# Substitutions in a minibinder against a Meloidogyne CUB domain-containing protein

The target is a CUB domain-containing protein from Meloidogyne.

Target sequence: MLYYNLIFIYYILLQLQLLINSYGDMDWYSHREKTFEKTFDSNFKKGVIKSPGFPDKYSNYLDSKWNIYPEENTFIYAELKSFETEENYDILDVYQTKWNASELIKTKLASLSGEKNVNVAVEHHNFSSPINGGLFFKFVTDSGSTHRGFEISFSRRYKIKFFV

Starting binder sequence: QELKIPATDDGKTPYQMVEQTREENGGGELTAEQAEAVLQKLIADENYSEENREDAQLSLDDVRAEAAQ

Predicted structure:
């Protein structure tokens, strides 16, 4: 009697483990649903990029991307308006971009984490793309502490040529 | 020499208006002062949409920042 009850309990635990592993695949799929890439083409003369939930704390396991496309005769100017993440763990990567035929080439400009006091001039963070270039932002978080995140404003500008 | 600034065309961006101004004035590059004058006219023009006037203001800010370097 007891021996068969233990076998049945073990079988039930094994079935739960298989279900948990299936949930692990669903968790990977659900975790992937927290990932996104938002794109901004020439129809967006300006915009704002925020960590999910800003100014409330962002969540763990984010993989968030923002792609401000390169457009001919334009560049992107972006300014960090607020920034607080877990230093060295929750990282905002910033890239400049350009088209090479149909391929978007990314070159890293910065990796940001920790607290930036944007009201102090030495902690201002502004990013410009090259002419005909764009900007790409990637925010990746894992487990652990979360913070308010970030806000970045951007504008697409034409390069006015003139003599100085 | 006095710059010939064409009539504001709301179908054109501030960039396109500056380019048209260049073309109508011999095709050479404008001075910083001339580029600013075109952009200031566009910002003040009631015939230019709010979106285009805002774009012109951003362009003016960029010209001023670069000229001050």
């Amino acid at each position: 009697m007891l021996y068969y009850n233990l076998i049945f309990i073990y079988y039930i635990l094994l079935q739960l483990q298989l279900l948990i592993n299936s949930y692990g695949d669903m968790d990977w799929y659900s975790h992937r649903e927290k990932t996104f890439e938002k794109t901004f083409d020439s129809n967006f003369k300006k915009g704002v990029i925020k960590s999910p939930g800003f100014p409330d704390k962002y969540s763990n396991y984010l993989d968030s991307k923002w792609n401000i496309y390169p457009e001919e005769n334009t560049f992107i100017y972006a300014e960090l308006k607020s920034f607080e993440t877990e230093e060295n763990y929750d990282i905002l990567d910033v890239y400049q971009t350009k088209w090479n035929a149909s391929e978007l080439i990314k070159t890293k400009l910065a990796s940001l984490s920790g607290e930036k006091n944007v009201n102090v001039a030495v902690e201002h963070h502004n990013f410009s793309s090259p002419i005909n270039g764009g900007l790409f932002f990637k925010f990746v978080t894992d487990s652990g502490s979360t913070h308010r995140g970030f806000e970045i404003s951007f504008s697409r500008r034409y390069k006015i040529k003139f003599f100085v | 020499q006095e710059l010939k600034i064409p009539a504001t065309d709301d179908g054109k961006t501030p960039y396109q208006m500056v380019e048209q101004t260049r073309e109508e004035n011999g095709g050479g590059e404008l001075t910083a002062e001339q580029a600013e004058a075109v952009l200031q006219k566009l910002i003040a023009d009631e015939n230019y949409s709010e979106e285009n006037r805002e774009d012109a203001q951003l362009s003016l800010d960029d010209v001023r920042a670069e000229a001050a370097q």

Every structure and every effect on binding described here is computed rather than measured.

## Round 1: Leu30Val

Leu30Val is predicted to weaken binding relative to the starting design, which remains the parent, the best design so far. Leu30 lies in a binder loop and forms a backbone-to-backbone hydrogen bond with target Phe163. With valine, the model finds no reliable placement for the binder. Valine keeps the same backbone groups, so the leucine side chain may help position the loop.

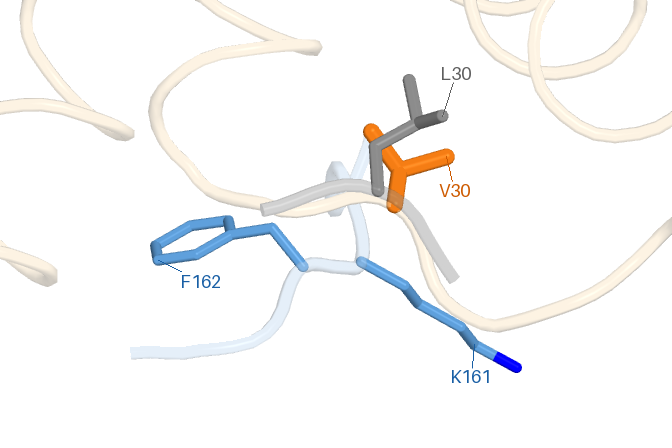
Leu30Val overlaid on the parent's pose, with the old side chain gray, the new one orange, and target Lys161 and Phe162 blue. The close-ups each come from a single predicted structure, whose polar contacts are dashed; some don't hold up in repeat predictions, and the text doesn't count them.

## Round 2: Glu29Phe + Glu51Leu

Glu29Phe + Glu51Leu is inferior by the score and is dropped. In the parent, loop residue Glu29 rests against target Phe163, while Glu51 in helix 3 has no consistent partner. Both acids become hydrophobic, but the variant's pose is uncertain, and neither substitution can be blamed alone.

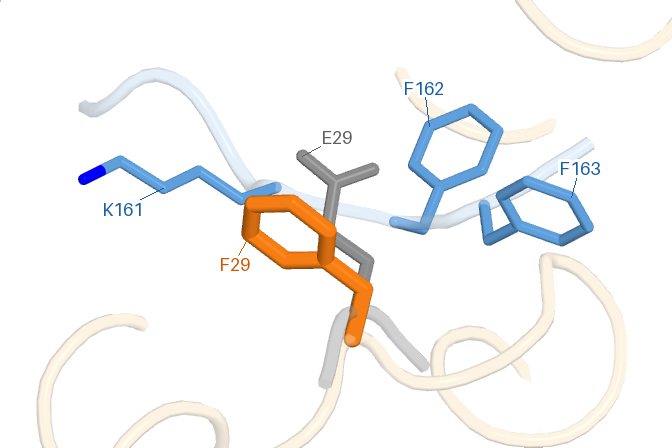
Glu29Phe beside target Lys161, Phe162 and Phe163.

## Round 3: Ser59Thr

Ser59Thr leaves predicted binding about the same, so the parent stays. Ser59 in helix 3 only grazes target Ile160, whereas threonine, with its extra methyl group, packs against it. The closer contact brings no evident benefit.

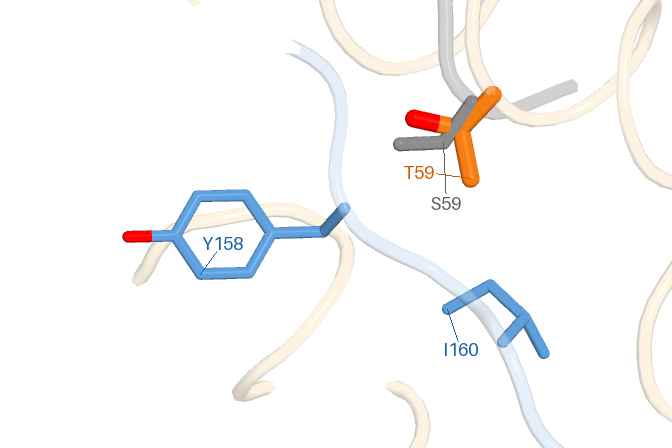
Ser59Thr beside target Tyr158 and Ile160.

## Round 4: Glu51Leu

Glu51Leu alone is comparable by the score and is not kept. Neither side chain steadily touches the target, although binder Thr31 now meets target Phe163 and binder Asp55 forms a salt bridge with target Lys45. The loss in round 2 therefore probably involves Glu29Phe, alone or in combination.

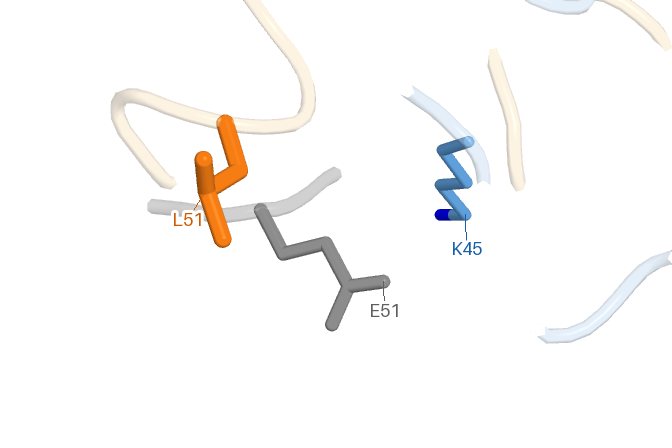
Glu51Leu near target Lys45.

## Round 5: Leu30Arg

With Leu30Arg, the design is less likely to bind, by the model, and leucine stays. A long, charged side chain replaces a hydrophobic one where the binder's backbone pairs with target Phe163, and no dependable pose emerges. Two very different replacements now suggest that this loop prefers leucine's shape.

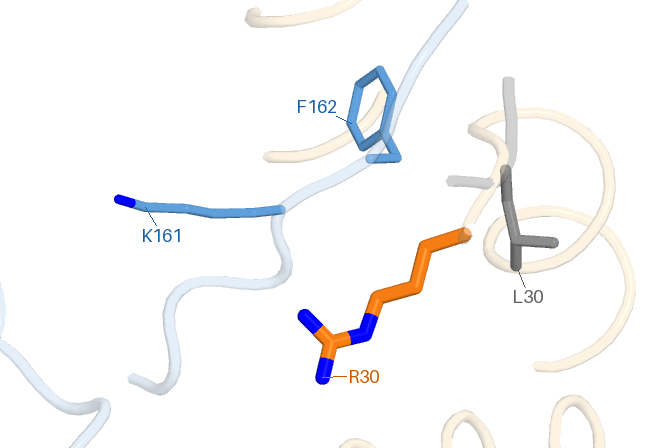
Leu30Arg beside target Lys161 and Phe162.

## Round 6: Leu58Ser

Leu58Ser makes little difference to predicted binding and is not adopted. Both residues at this helix 3 position merely brush target Arg157, while binder Thr31 gains contact with target Phe163. Leucine's bulk seems to contribute little in this parent.

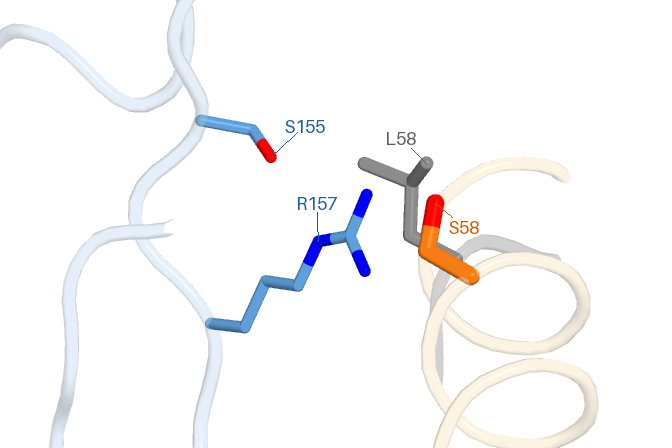
Leu58Ser near target Ser155 and Arg157.

## Round 7: Val63Trp

Val63Trp is predicted to weaken binding and is set aside. Val63 in helix 3 nestles against target Ile160 and Phe162, whereas the tryptophan variant cannot be placed with confidence. The indole ring is probably too large for this hydrophobic contact.

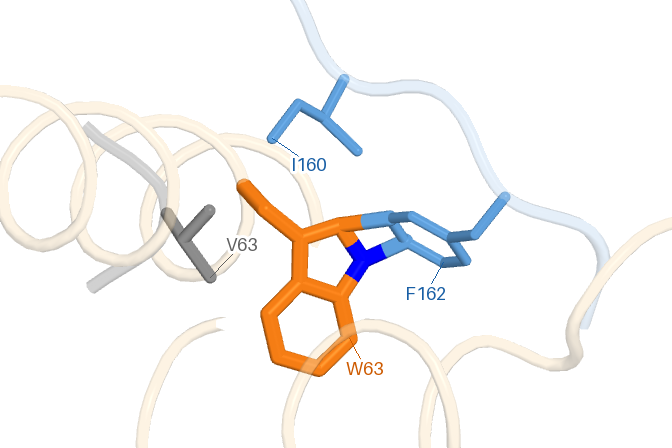
Val63Trp beside target Ile160 and Phe162.

## Round 8: Thr13Asn

Thr13Asn is far superior by the score and becomes the parent. Thr13, in a binder loop, has no stable target contact, but asparagine lies against target Tyr158. Binder Pro14 joins it there, binder Tyr15 moves from target Ile160 to Asn73, and binder Glu51 gains a salt bridge with target Lys45.

Asparagine often caps the start of a helix, as does threonine. Its different geometry may seat the beginning of helix 1 more favorably against the target's aromatic ring.

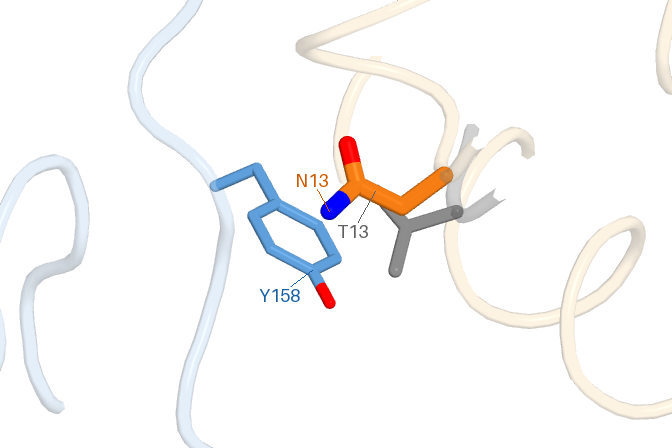
Thr13Asn beside target Tyr158.

## Round 9: Tyr15Asn + Thr31Trp

Tyr15Asn + Thr31Trp makes binding far less likely, by the model, and is discarded. In the parent, Tyr15 of helix 1 contacts target Asn73 and Tyr158, and loop residue Thr31 contacts target Phe163. The variant has no reliable pose. Losing one aromatic ring, accommodating another, or both could be responsible.

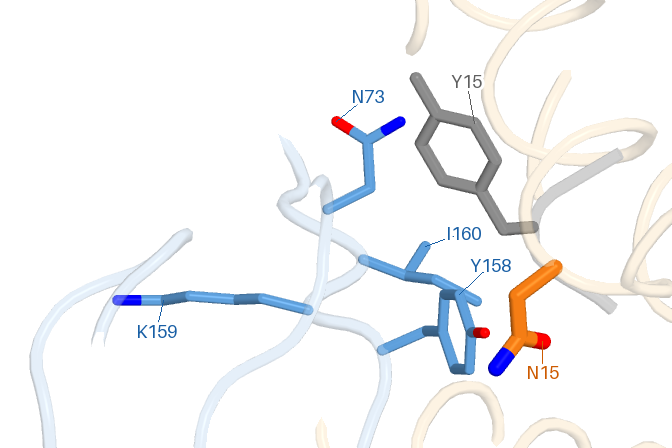
Tyr15Asn with target Asn73, Tyr158, Lys159 and Ile160.

## Round 10: Glu29Val + Ser59His

Glu29Val + Ser59His is inferior by the score, leaving the parent unchanged. Binder Val29 keeps the contact with target Phe163 and adds Phe162. In this parent, Ser59 hydrogen-bonds to the backbone of target Tyr158 and touches Ile160; histidine does both and also reaches target Arg157.

However, binder Asn13 and Pro14 lose target Tyr158, and binder Tyr15 loses target Asn73. The local gains may come at the expense of seating helix 1.

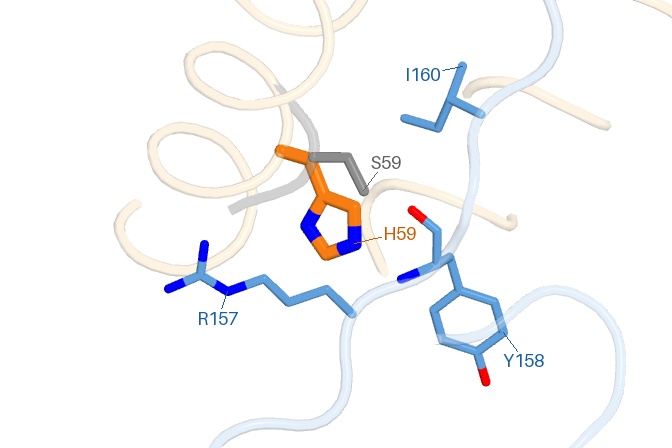
Ser59His beside target Arg157, Tyr158 and Ile160.

## Round 11: Ala35Ser

Ala35Ser is predicted to strengthen binding and is carried forward. Ala35 in helix 2 lightly touches target Ile160 and Phe162, and serine adds only a glancing contact with target Lys161.

Elsewhere, binder Asn13 gains a hydrogen bond to target Tyr158, and binder Asp55 packs against target Lys45. Binder Asp62 switches its salt bridge from target Arg157 to Lys159, while binder Ser59 loses its packing with target Ile160. The added hydroxyl may therefore act indirectly, by adjusting the fit.

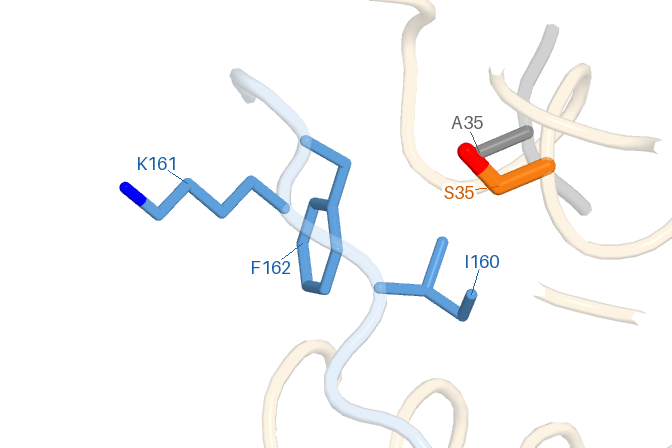
Ala35Ser near target Ile160, Lys161 and Phe162.

## Round 12: Asp55Glu + Asp61Glu

Asp55Glu + Asp61Glu, which lengthens two acids in helix 3, is inferior by the score and is not retained. Glu55 keeps aspartate's salt bridge with target Lys45 but loses its packing against Lys45 and Tyr158. Glu61 gives up a faint contact with target Arg157.

Binder Asn13 and Ser59 also lose their hydrogen bonds to target Tyr158, and binder Pro14 loses contact with it. This loosening plausibly outweighs the contacts regained with target Ile160 and Arg157.

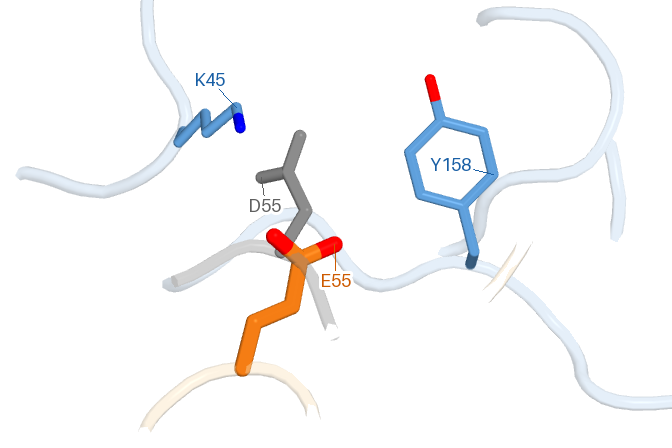
Asp55Glu beside target Lys45 and Tyr158.

## Round 13: Gln16Glu + Asp55Ser

Gln16Glu + Asp55Ser is more likely to bind, by the model, and both substitutions enter the parent. Position 16 in helix 1 has no steady target contact before or after. Binder Ser55 still lies against target Tyr158 but gives up the packing and salt bridge with target Lys45.

Binder Asp62 leaves target Phe75 and Lys159 to pair with Arg157, and binder Asn13 loses its hydrogen bond to target Tyr158. A small neutral residue may suit position 55, but this round cannot separate the two substitutions.

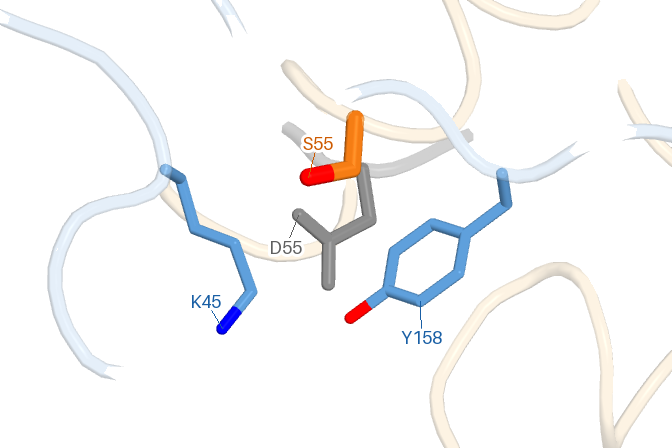
Asp55Ser beside target Lys45 and Tyr158.

## Round 14: Glu66Lys

Glu66Lys is predicted to weaken binding greatly, so glutamate stays. Glu66 in helix 3 forms a salt bridge with target Lys159 and leans on Phe162. Lysine preserves the packing but puts two positive charges together, making repulsion a likely cause. Binder Leu58 and Asp62 also shift, losing their respective packing and salt bridge with target Arg157.

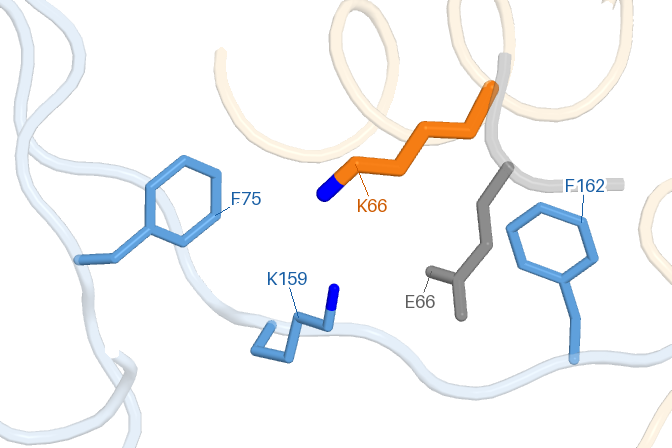
Glu66Lys with target Phe75, Lys159 and Phe162.

## Round 15: Leu58Tyr

By the score, Leu58Tyr is inferior, and the parent stands. Binder Leu58 now packs against target Arg157, and tyrosine extends that contact to Ser155. Meanwhile, binder Glu51 loses its salt bridge with target Lys45, and binder Asp62 trades target Arg157 for Lys159. The larger ring may disturb charge pairing along helix 3.

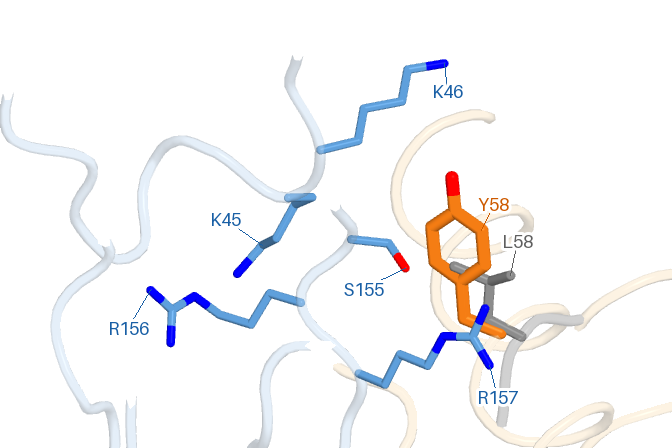
Leu58Tyr with target Lys45, Lys46, Ser155 and Arg157.

## Round 16: Val63Trp

On the current parent, Val63Trp is far inferior by the score and is rejected. Valine still contacts target Ile160 and Phe162, and tryptophan again leaves the pose unresolved. A loss in two backgrounds supports the inference that space here is limited.

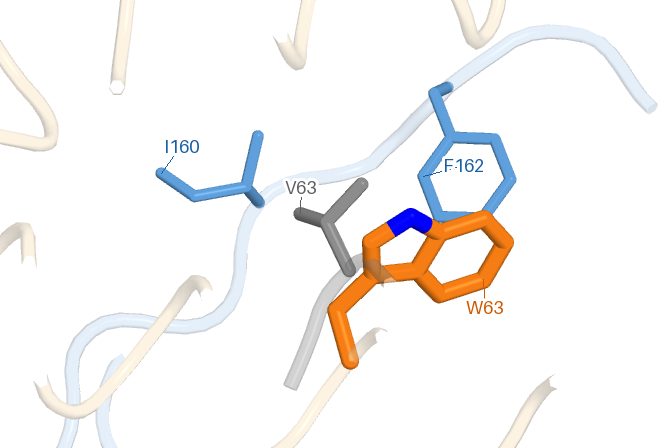
Val63Trp overlaid on the parent's pose, beside target Ile160 and Phe162.

## Round 17: Leu30Asn + Glu66Ala

Leu30Asn + Glu66Ala is far less likely to bind, by the model, and is dropped. Asparagine alters the loop residue that hydrogen-bonds to target Phe163, while alanine removes the side chain that engages target Lys159 and Phe162. No trustworthy pose results, and each substitution's share of the loss is unknown.

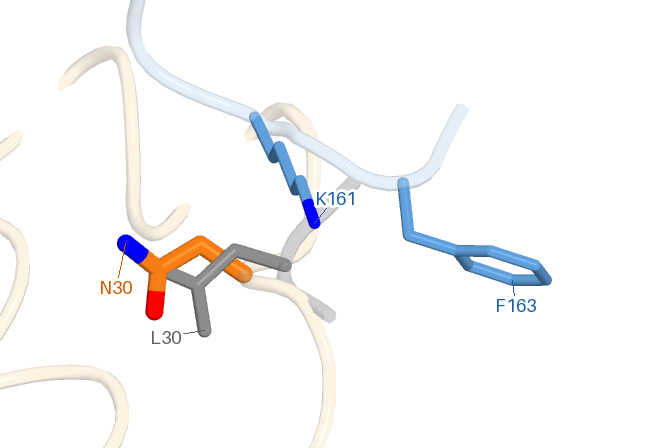
Leu30Asn near target Lys161 and Phe163.

## Round 18: Ser55Asp

The reversion Ser55Asp is predicted to weaken binding, so serine stays. Aspartate keeps contact with target Tyr158 and restores the salt bridge with target Lys45. However, binder Glu51 loses its packing against that lysine, and binder Asp62 loses its bridge to target Arg157.

Because binder Glu16 remains, this comparison isolates a preference for serine at position 55. The restored charge pair may cost more in desolvation and rearrangement than it returns.

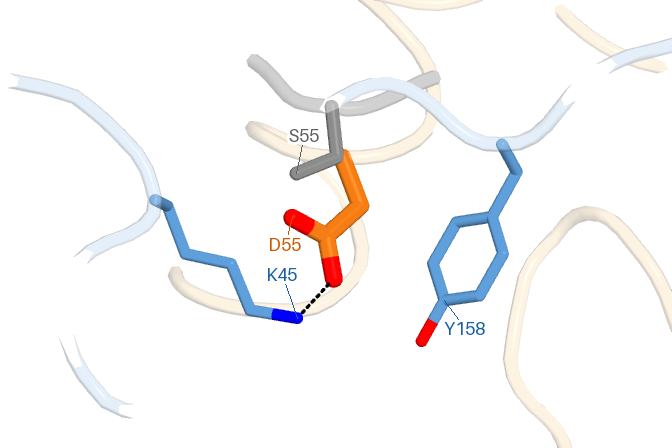
Ser55Asp beside target Lys45 and Tyr158.

## Round 19: Ser59Ala

Ser59Ala is inferior by the score and is not kept. Removing the hydroxyl removes the hydrogen bond to the backbone of target Tyr158, and alanine only skims that residue and Ile160. The missing bond is a plausible cause, although binder Asp62 also loses its salt bridge with target Arg157.

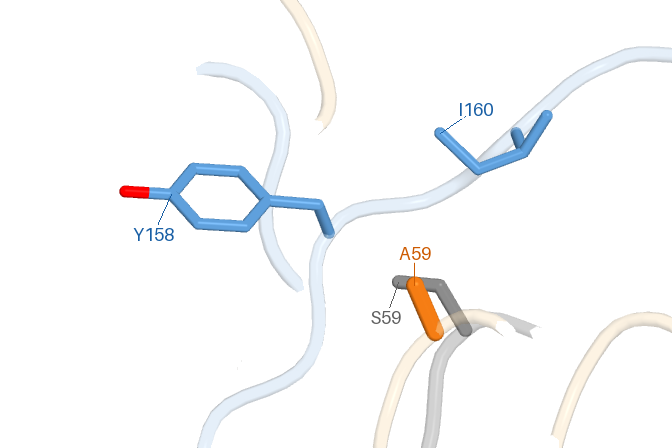
Ser59Ala beside target Tyr158 and Ile160.

## The final design: Thr13Asn + Gln16Glu + Ala35Ser + Asp55Ser

The best design overall is the parent established in round 13. It is far superior to the start by the score, and its interface is predicted with confidence.

Final binder sequence: QELKIPATDDGKNPYEMVEQTREENGGGELTAEQSEAVLQKLIADENYSEENRESAQLSLDDVRAEAAQ

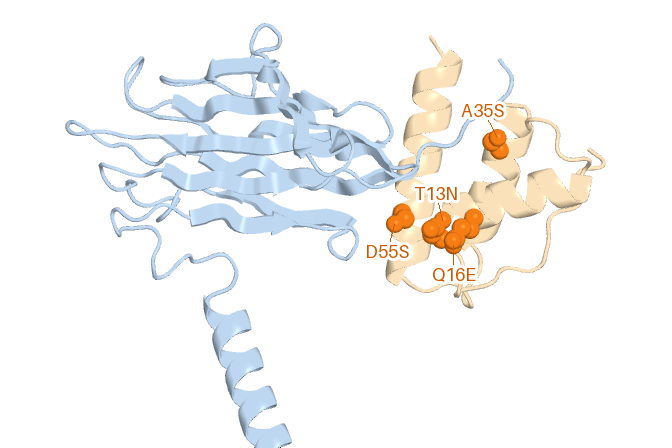
The final complex, with the target pale blue, the binder pale orange, and side chains that differ from the start as orange spheres.

## What this target wants from a binder

The predictions favor a binder that covers the target from Arg157 to Phe163. Around target Tyr158, they favor binder Asn13 alongside Pro14 and Tyr15, a small neutral Ser55, and a hydrogen-bonding Ser59. Compact hydrophobic residues, binder Val18, Ala32, Val63 and Ala67, cover target Ile160 and Phe162, with serine preferred to alanine at nearby position 35. Binder Leu30 supplies the backbone pairing with target Phe163.

The modelled interface also matches acids to the target's basic residues: binder Glu51, Glu54, Asp62 and Glu66 pair with target Lys45, Lys46, Arg157 and Lys159, respectively.

The predictions disfavor a positive charge at binder position 66, large aromatic rings at 58 or 63, aspartate at 55, and the tested replacements of Leu30. An added contact or salt bridge does not by itself improve predicted binding, so each is best judged alongside what it displaces.